# Fitting a minibinder to a DNA methyltransferase

The surface this binder covers is largely hydrophobic: a short helix and the neighbouring strands and loops of a DNA (cytosine-5-)-methyltransferase from Cohnella sp. AR92. The target sequence may represent only one domain of the enzyme. The binder is a helical protein of 80 residues that meets it mainly with its first two helices.

Target sequence: MKALSLFSGIGGIDLACEWAGIETVAFCEREPFPQQVLKKHWPHVPIYDDVCTLTKERLEADGIGTIDLIHGGYPCQPYSLYGEREGAEDDRALWPEVCRLIETIRPSCFLV

Starting binder: QMSQEEVAKKIILGAIKYALANPSEESMQQAVEWIKEALAAMGYHNMSEKEIKKKLKKAMKEGGGNPEEVAKKFFESLKQ

Predicted complex (target, then binder):
Amino acid sequence: MKALSLFSGIGGIDLACEWAGIETVAFCEREPFPQQVLKKHWPHVPIYDDVCTLTKERLEADGIGTIDLIHGGYPCQPYSLYGEREGAEDDRALWPEVCRLIETIRPSCFLV
Amino acid sequence: QMSQEEVAKKIILGAIKYALANPSEESMQQAVEWIKEALAAMGYHNMSEKEIKKKLKKAMKEGGGNPEEVAKKFFESLKQ
Repeated sequence: MKALSLFSGIGGIDLACEWAGIETVAFCEREPFPQQVLKKHWPHVPIYDDVCTLTKERLEADGIGTIDLIHGGYPCQPYSLYGEREGAEDDRALWPEVCRLIETIRPSCFLV
Repeated sequence: QMSQEEVAKKIILGAIKYALANPSEESMQQAVEWIKEALAAMGYHNMSEKEIKKKLKKAMKEGGGNPEEVAKKFFESLKQ
């Protein structure tokens, strides 16, 4: 089973995936420090830095064809009643991009 | 074809295998964090890390060194 990891952080869930026999074939993680941690643990796995620009076509151009699972962190709550955004935790505004990736890649399963 | 629930359970089994292979408080805490994320995908959004750790430790005691038996005991405890 091959997975695309969205909002990967330092790759915590991806390590659990390896223990489960699930191979992560691509990461999408915006922040530089988590990217450095991912590169250290998975030096041969590509890391994409923006879910908004990631496409099936980019994955294919990089030699990634089969993706059985797309997983990400649990979707964030909607914006608060006060309309505030807090720090870099803006994943809830990116839900349409996650849906686009699921609809275009058509994995066998997704956990988002 | 695996359902979301089946995949989440597979990931939880992976976390259990990790904790059993690496018996330390640090590895237990790491496995609990992974389990919490996977449980959210199964609809268990409000389970605290303390609750997860308690149920996992009980399941490990009852299931011994067999990851599949530990996972079975852990999932049974979620129905309570």

All structures and effects on binding described here are computed predictions, not measurements. Each step makes one or more swaps in the template, the best design so far, and is compared with it. The starting binder is the first template.

## Q4R+K10M

What happens when Gln4 and Lys10, in the binder's first helix, become arginine and methionine?

Predicted affinity decreases, so the template stays. Arg4 keeps the hydrogen bond to the backbone of target Phe110, and binder Lys17 now rests against target Trp19. Met10 still touches target Ile22 but loses the lysine's packing and backbone hydrogen bond at Ala20. That loss is the likelier cause, though the swaps are not tested separately.

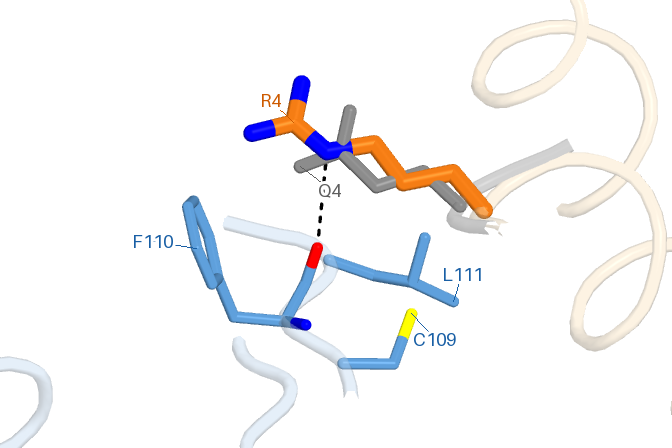
Q4R beside target Cys109, Phe110 and Leu111, with the old side chain gray, the new one orange and target residues blue, as in all the close-ups. In every panel, a dashed line is a polar contact in that particular model; some don't hold up in repeat predictions, and the text doesn't count them.

## K17H+Y18V

How does the first helix respond to histidine at 17 and valine at 18?

The predicted effect is strongly negative, and both swaps are dropped. In the template, Tyr18 lies against target Trp19, which binder Lys17 only grazes. The variant has no reliable binding pose. A short, branched valine plausibly cannot cover the tryptophan as an aromatic ring does, but His17 may contribute too.

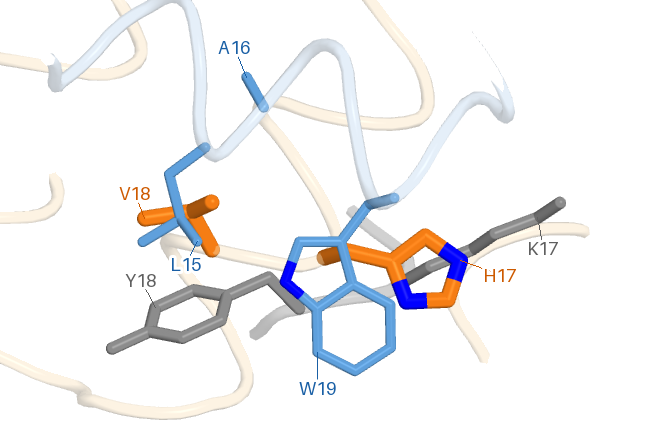
Y18V and K17H near target Leu15, Ala16 and Trp19.

## K10H+W34Q

What about histidine at binder position 10, with glutamine at 34 in the second helix?

Predicted affinity decreases sharply, leaving the template unchanged. Binder Trp34 spreads across target Gly12, Ile13, Leu15 and Ala16 and hydrogen-bonds to the Gly12 backbone, while binder Lys10 bonds to the Ala20 backbone. No convincing pose emerges without them. Glutamine can donate a hydrogen bond but lacks the broad nonpolar face of tryptophan, which may explain part of the loss.

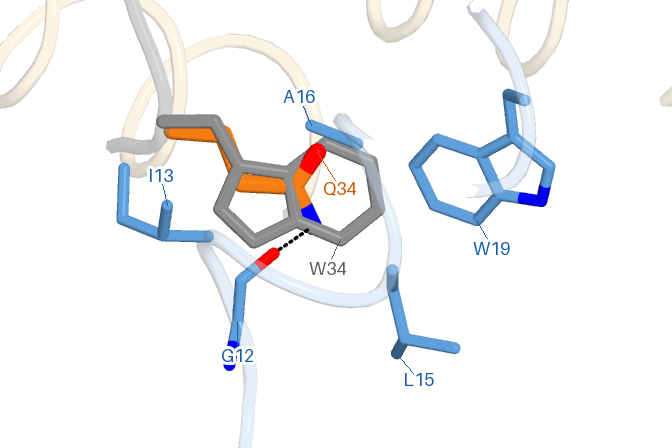
W34Q with target Gly12, Ile13, Leu15, Ala16 and Trp19.

## V7M+E37Q

Does it matter if binder Val7 becomes methionine and Glu37 becomes glutamine?

The predicted effect is neutral, and the template is kept. Val7 sits against target Leu69, Cys109 and Leu111; the flexible Met7 keeps Leu69 and Cys109 and trades Leu111 for target Met1. Binder residue 37 only brushes the area of target Ile13 and Gly73 either way. Similar hydrophobic coverage fits the similar result.

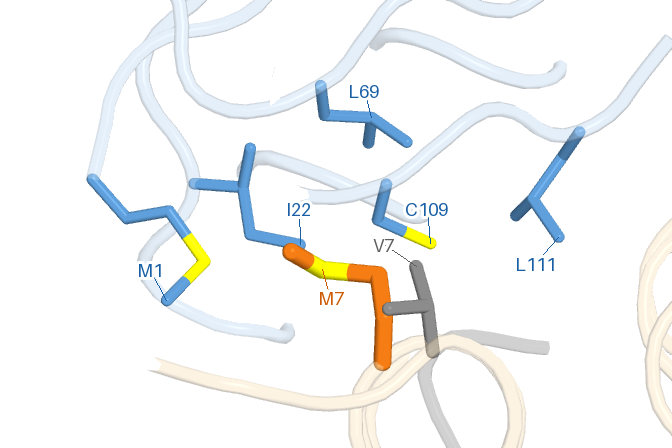
V7M among target Met1, Ile22, Leu69, Cys109 and Leu111.

## V7P+Y18F

What do proline at 7 and phenylalanine at 18 do to the first helix?

Their predicted effect is negative, so neither is kept. Both retain their predecessors' target partners: Leu69, Cys109 and Leu111 for Pro7, and Trp19 for Phe18. Elsewhere, binder Gln4 and Lys10 lose their hydrogen bonds to the target backbone, and binder Met2 leaves target Met1. Proline lacks the amide hydrogen that a helix uses and may shift this whole segment.

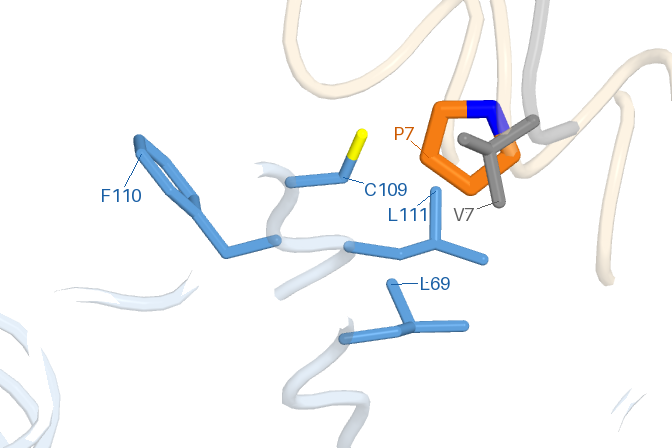
V7P beside target Leu69, Cys109, Phe110 and Leu111.

## A8S+Y18T

How do serine at 8 and threonine at 18 fare in the same helix?

Predicted affinity decreases steeply, and the template stands. Binder Ala8 has no consistent contact with the target, whereas Tyr18 lies on target Trp19. The variant cannot be placed with confidence. As with valine, losing the ring at 18 is the natural suspect, although both new residues also favor a helix less than alanine does.

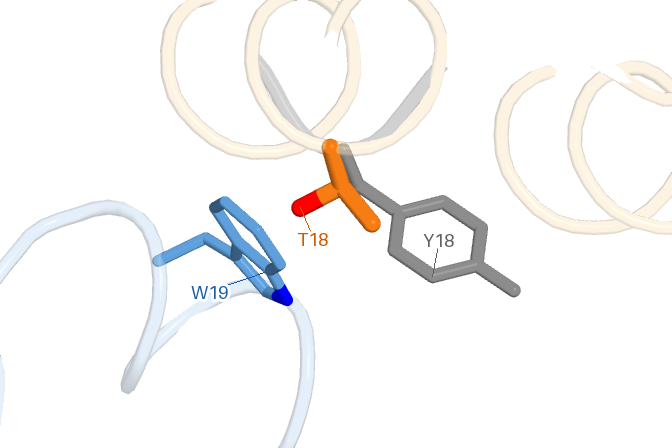
Y18T near target Trp19, with the variant laid onto the template's pose.

## A41K

What follows when Ala41, in the binder's second helix, becomes lysine?

Predicted affinity increases, and A41K enters the template. Alanine only rests against target Leu111. Lysine keeps that contact and adds a hydrogen bond to the backbone of target Gly72. Its hydrocarbon stem suits the leucine, and its amino tip can serve a backbone carbonyl, a likely reason for the gain.

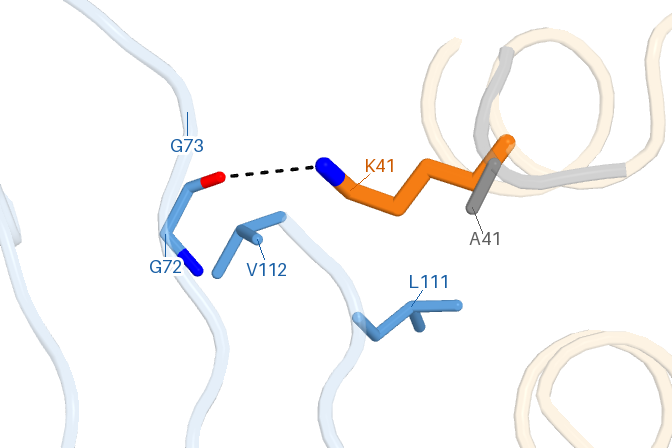
A41K with target Gly72, Gly73, Leu111 and Val112.

## K41S

And if that lysine becomes serine?

The predicted effect is negative, so Lys41 remains. Ser41 makes no bond to target Gly72 and hardly reaches Leu111. Binder Gln4 and Val7 pick up contacts with target Cys109 and Leu111, respectively, without making up the difference. A polar group alone appears insufficient at 41; it needs reach.

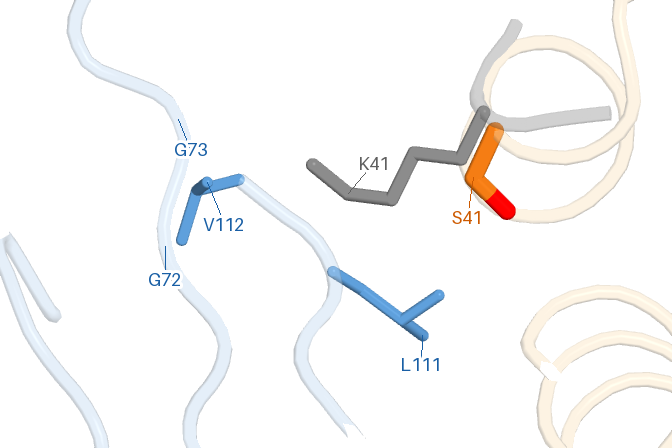
K41S near target Gly72, Gly73, Leu111 and Val112.

## Q4P+K10E

What comes of proline at binder position 4 and glutamate at 10?

The decrease in predicted affinity is large, and the pair is discarded. Gln4 and Lys10 hydrogen-bond to the target backbone at Phe110 and Ala20, respectively, while the variant finds no dependable pose. Neither proline nor a charged glutamate side chain can donate a hydrogen bond to a carbonyl, so either swap could remove an anchor.

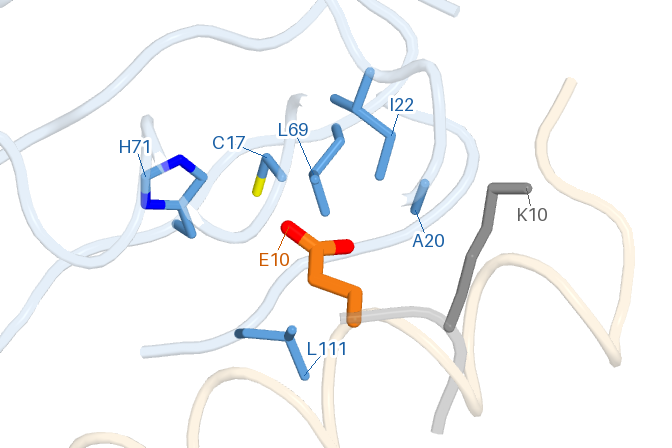
K10E with target Cys17, Ala20, Ile22, Leu69, His71 and Leu111.

## G14F+N22Y

What happens with aromatic rings at 14, in the first helix, and 22, in the following loop?

The predicted effect is heavily negative, and the template is unchanged. Binder Gly14 lightly touches target Ala16, Trp19 and Ala20, and binder Asn22 skims Trp19. With the rings in place, the pose is uncertain. Glycine may allow a close approach to the target helix that phenylalanine would block, though Tyr22 could share the blame.

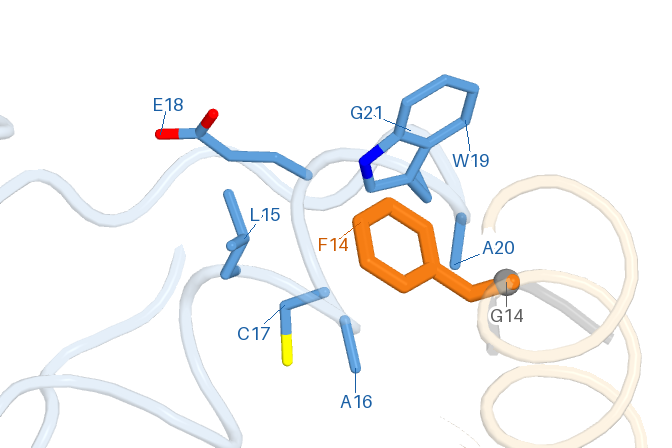
G14F facing target Ala16, Trp19 and Ala20, with the variant laid onto the template's pose.

## K10N+N22L

How does the binder do with asparagine at 10 and leucine at 22?

Predicted affinity decreases greatly, so neither swap is carried forward. Asn10 only just meets target Ala20, giving up the lysine's hydrogen bond there and its packing on target Ile22. Leu22 stays as marginal to target Trp19 as the asparagine it replaces. The contacts point to position 10, where asparagine seems too short.

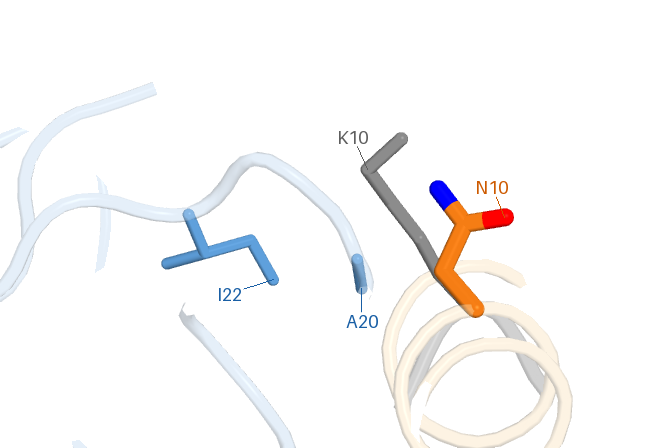
K10N beside target Ala20 and Ile22.

## Q4R+I11F

What if arginine at 4 is paired with phenylalanine at 11, both in the first helix?

The predicted effect is strongly negative, and the template holds. Binder Ile11 nestles against target Ile13 and Cys17, and Gln4 bonds to the target's Phe110 backbone. The variant yields no trustworthy pose. Since Arg4 preserves that bond in an earlier step, crowding by the rigid Phe11 ring is the more plausible explanation.

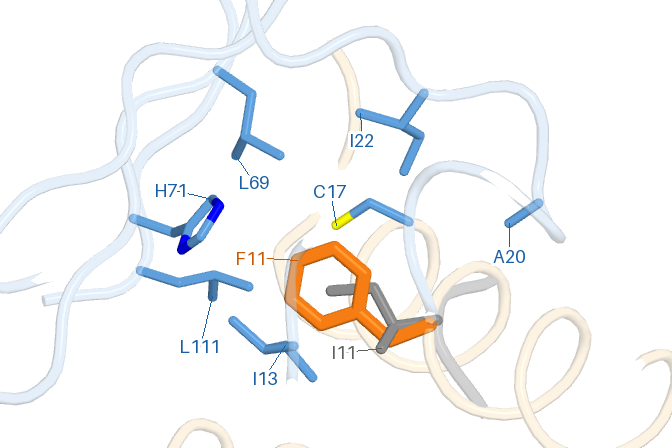
I11F among target Ile13, Cys17, Ala20, Ile22, Leu69, His71 and Leu111.

## I11F+Y18M

And what of phenylalanine at 11 with methionine at 18?

Here too predicted affinity decreases sharply, and both swaps are set aside. The binder has no well-defined pose once Ile11 is removed from target Ile13 and Cys17, and Tyr18 from target Trp19. Phe11 may again be too bulky, and methionine offers no flat ring to the tryptophan, but their shares cannot be separated.

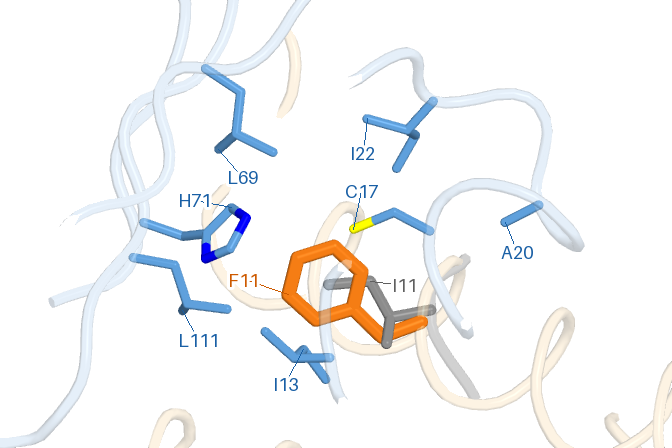
I11F with target Ile13, Cys17, Ile22 and Leu69.

## K41Y+E49K

What results from tyrosine at 41, together with lysine at 49 in the binder's third helix?

The predicted effect is positive, and both swaps join the template. Tyr41 keeps the packing on target Leu111 and hydrogen-bonds to that residue's backbone in place of Gly72's. Binder Ile11 and Glu37 lose contact with target Ile13. Residue 49 has no lasting target contact in either form, so the ring and hydroxyl of Tyr41 probably matter more, though a charge effect from Lys49 remains possible.

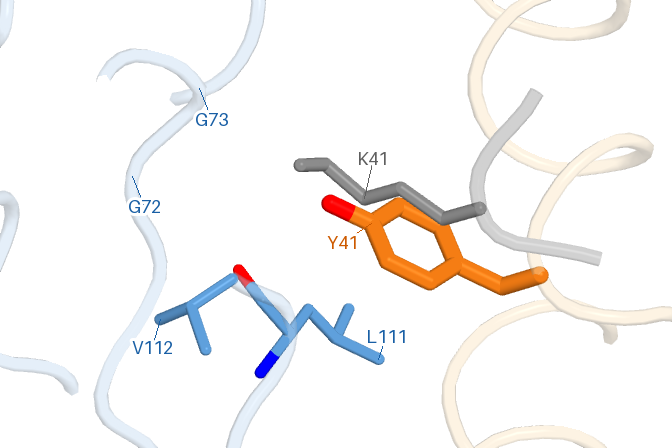
K41Y beside target Gly72, Gly73, Leu111 and Val112.

## V7W+K10W

How does the first helix take tryptophan at both 7 and 10?

Predicted affinity decreases by a wide margin, and the template stays as it is. Binder Val7 fits against target Leu69 and Cys109, and Lys10 against target Ala20 and Ile22. No credible pose is found for the variant. Large rings one helical turn apart may crowd this surface, and the lysine's bond to Ala20 is at stake as well.

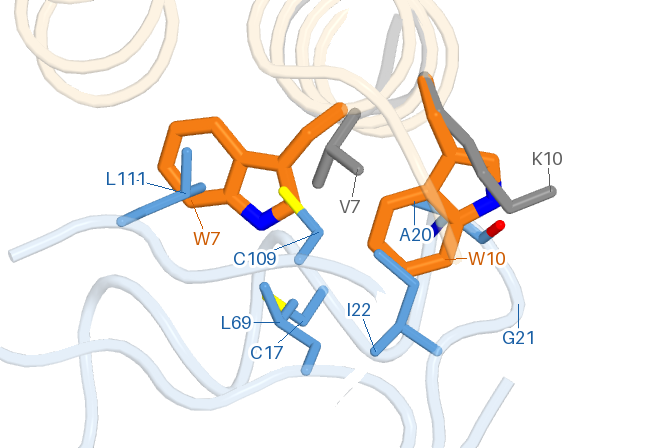
V7W and K10W near target Ala20, Ile22, Leu69 and Cys109, with the variant laid onto the template's pose.

## S3M+N22F

What do methionine at 3 and phenylalanine at 22, both in binder loops, bring?

They bring a large negative predicted effect and are not retained. Where Ser3 and Asn22 hardly touch the target, Met3 settles on target Ser108 and Cys109, and Phe22 on Trp19. However, binder Gln4 and Lys10 lose their backbone hydrogen bonds, and binder Met2 parts from target Met1. New packing at the edges seems to pull the first helix out of position.

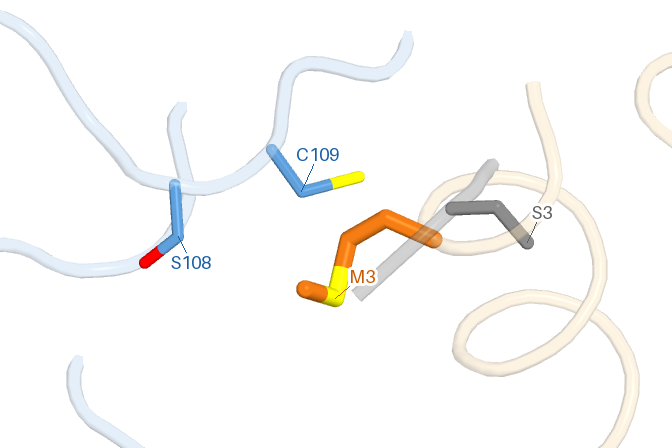
S3M next to target Ser108 and Cys109.

## Q1S+A38I

What happens with serine at the binder's N-terminus and isoleucine at 38 in the second helix?

Predicted affinity increases substantially, and this variant becomes the template. Ser1, like Gln1, only brushes target Ser108. Ala38 has no stable target contact, but Ile38 reaches target Ile13. Binder Glu37 regains Ile13, and binder Ile11 adds target Ala16 and Ile22. The larger hydrophobic side chain at 38 probably fills a gap and tightens the fit, although no variant isolates it.

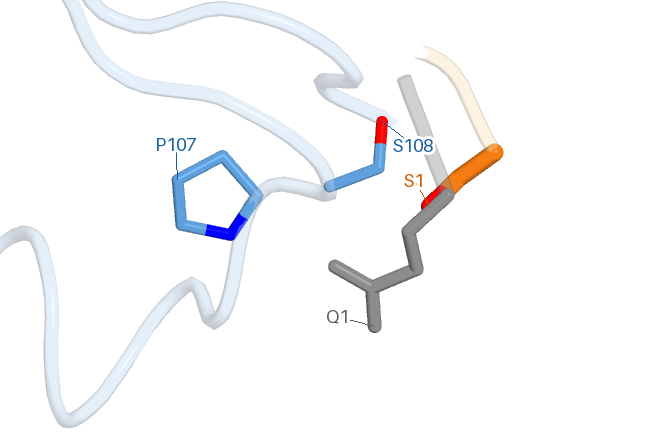
Q1S near target Pro107 and Ser108.

## Q4N+I11Q

How do asparagine at 4 and glutamine at 11 affect the first helix?

The predicted effect is strongly negative, so the template keeps Gln4 and Ile11. Asn4 preserves the bond to the target's Phe110 backbone and the contact with Leu111, which binder Val7 now also touches. Gln11 holds on to target Cys17 but loses Ala16 and Ile22. A polar amide in this hydrophobic hollow is the likely cost.

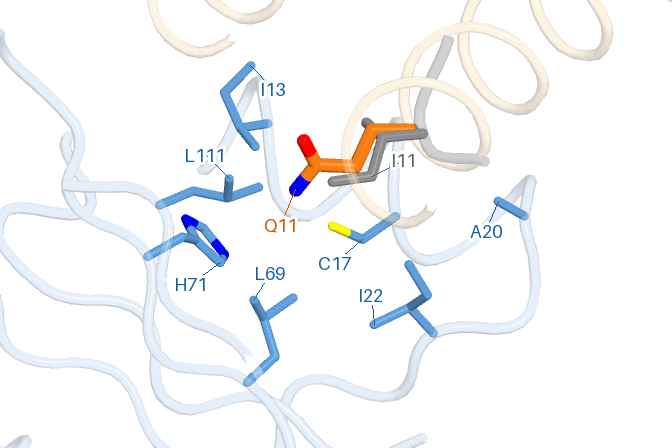
I11Q among target Ile13, Cys17, Ala20, Ile22, Leu69, His71 and Leu111.

## The resulting design

The best design carries Q1S+A38I+K41Y+E49K. Its predicted affinity is far higher than the starting binder's, and its interface is modelled with confidence. In this complex, binder Tyr41 hydrogen-bonds to the target backbone at Gly72 and Leu111 and lies against Leu111 and Val112.

Its sequence: SMSQEEVAKKIILGAIKYALANPSEESMQQAVEWIKEILAYMGYHNMSKKEIKKKLKKAMKEGGGNPEEVAKKFFESLKQ

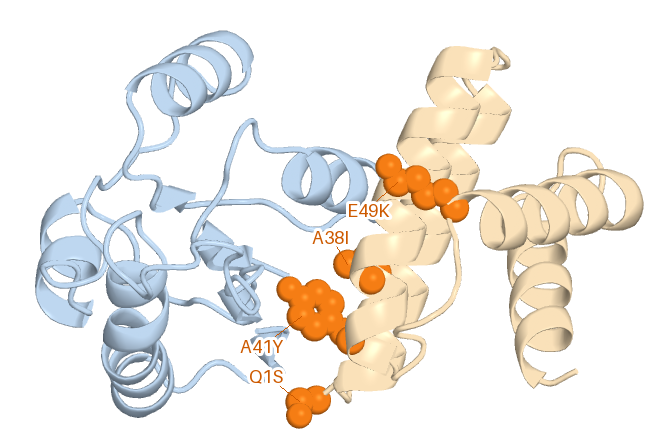
The whole complex, with the target pale blue, the binder pale orange and the side chains that differ from the start as orange spheres.

## What this target wants from a binder

The predictions favor close hydrophobic packing, held in place by hydrogen bonds to the target's backbone. Most swaps come in pairs, so preferences at single positions are largely inferred.

On the binder's first helix, they favor a donor at 4 for target Phe110, and lysine at 10 to lie along target Ile22 and bond to Ala20. Position 7 suits a modest hydrophobic residue, valine or methionine, against target Leu69 and Cys109. Position 11 suits isoleucine against target Ala16, Cys17 and Ile22. Glycine at 14 leaves room for the target helix, and tyrosine at 18, with binder Ala21, covers target Trp19.

On the second helix, the predictions favor tryptophan at 34 across target Gly12, Ile13, Leu15 and Ala16, and isoleucine at 38 against Ile13. Position 41 does best with a long side chain that both packs on target Leu111 and bonds to nearby backbone, such as lysine or tyrosine.

They disfavor proline in the first helix, large rings at 7, 11 or 14, a polar residue at 11, loss of the ring at 18 or 34, replacement of Lys10, and serine at 41. Added bulk in the loops is also best avoided when it comes at the expense of the backbone hydrogen bonds.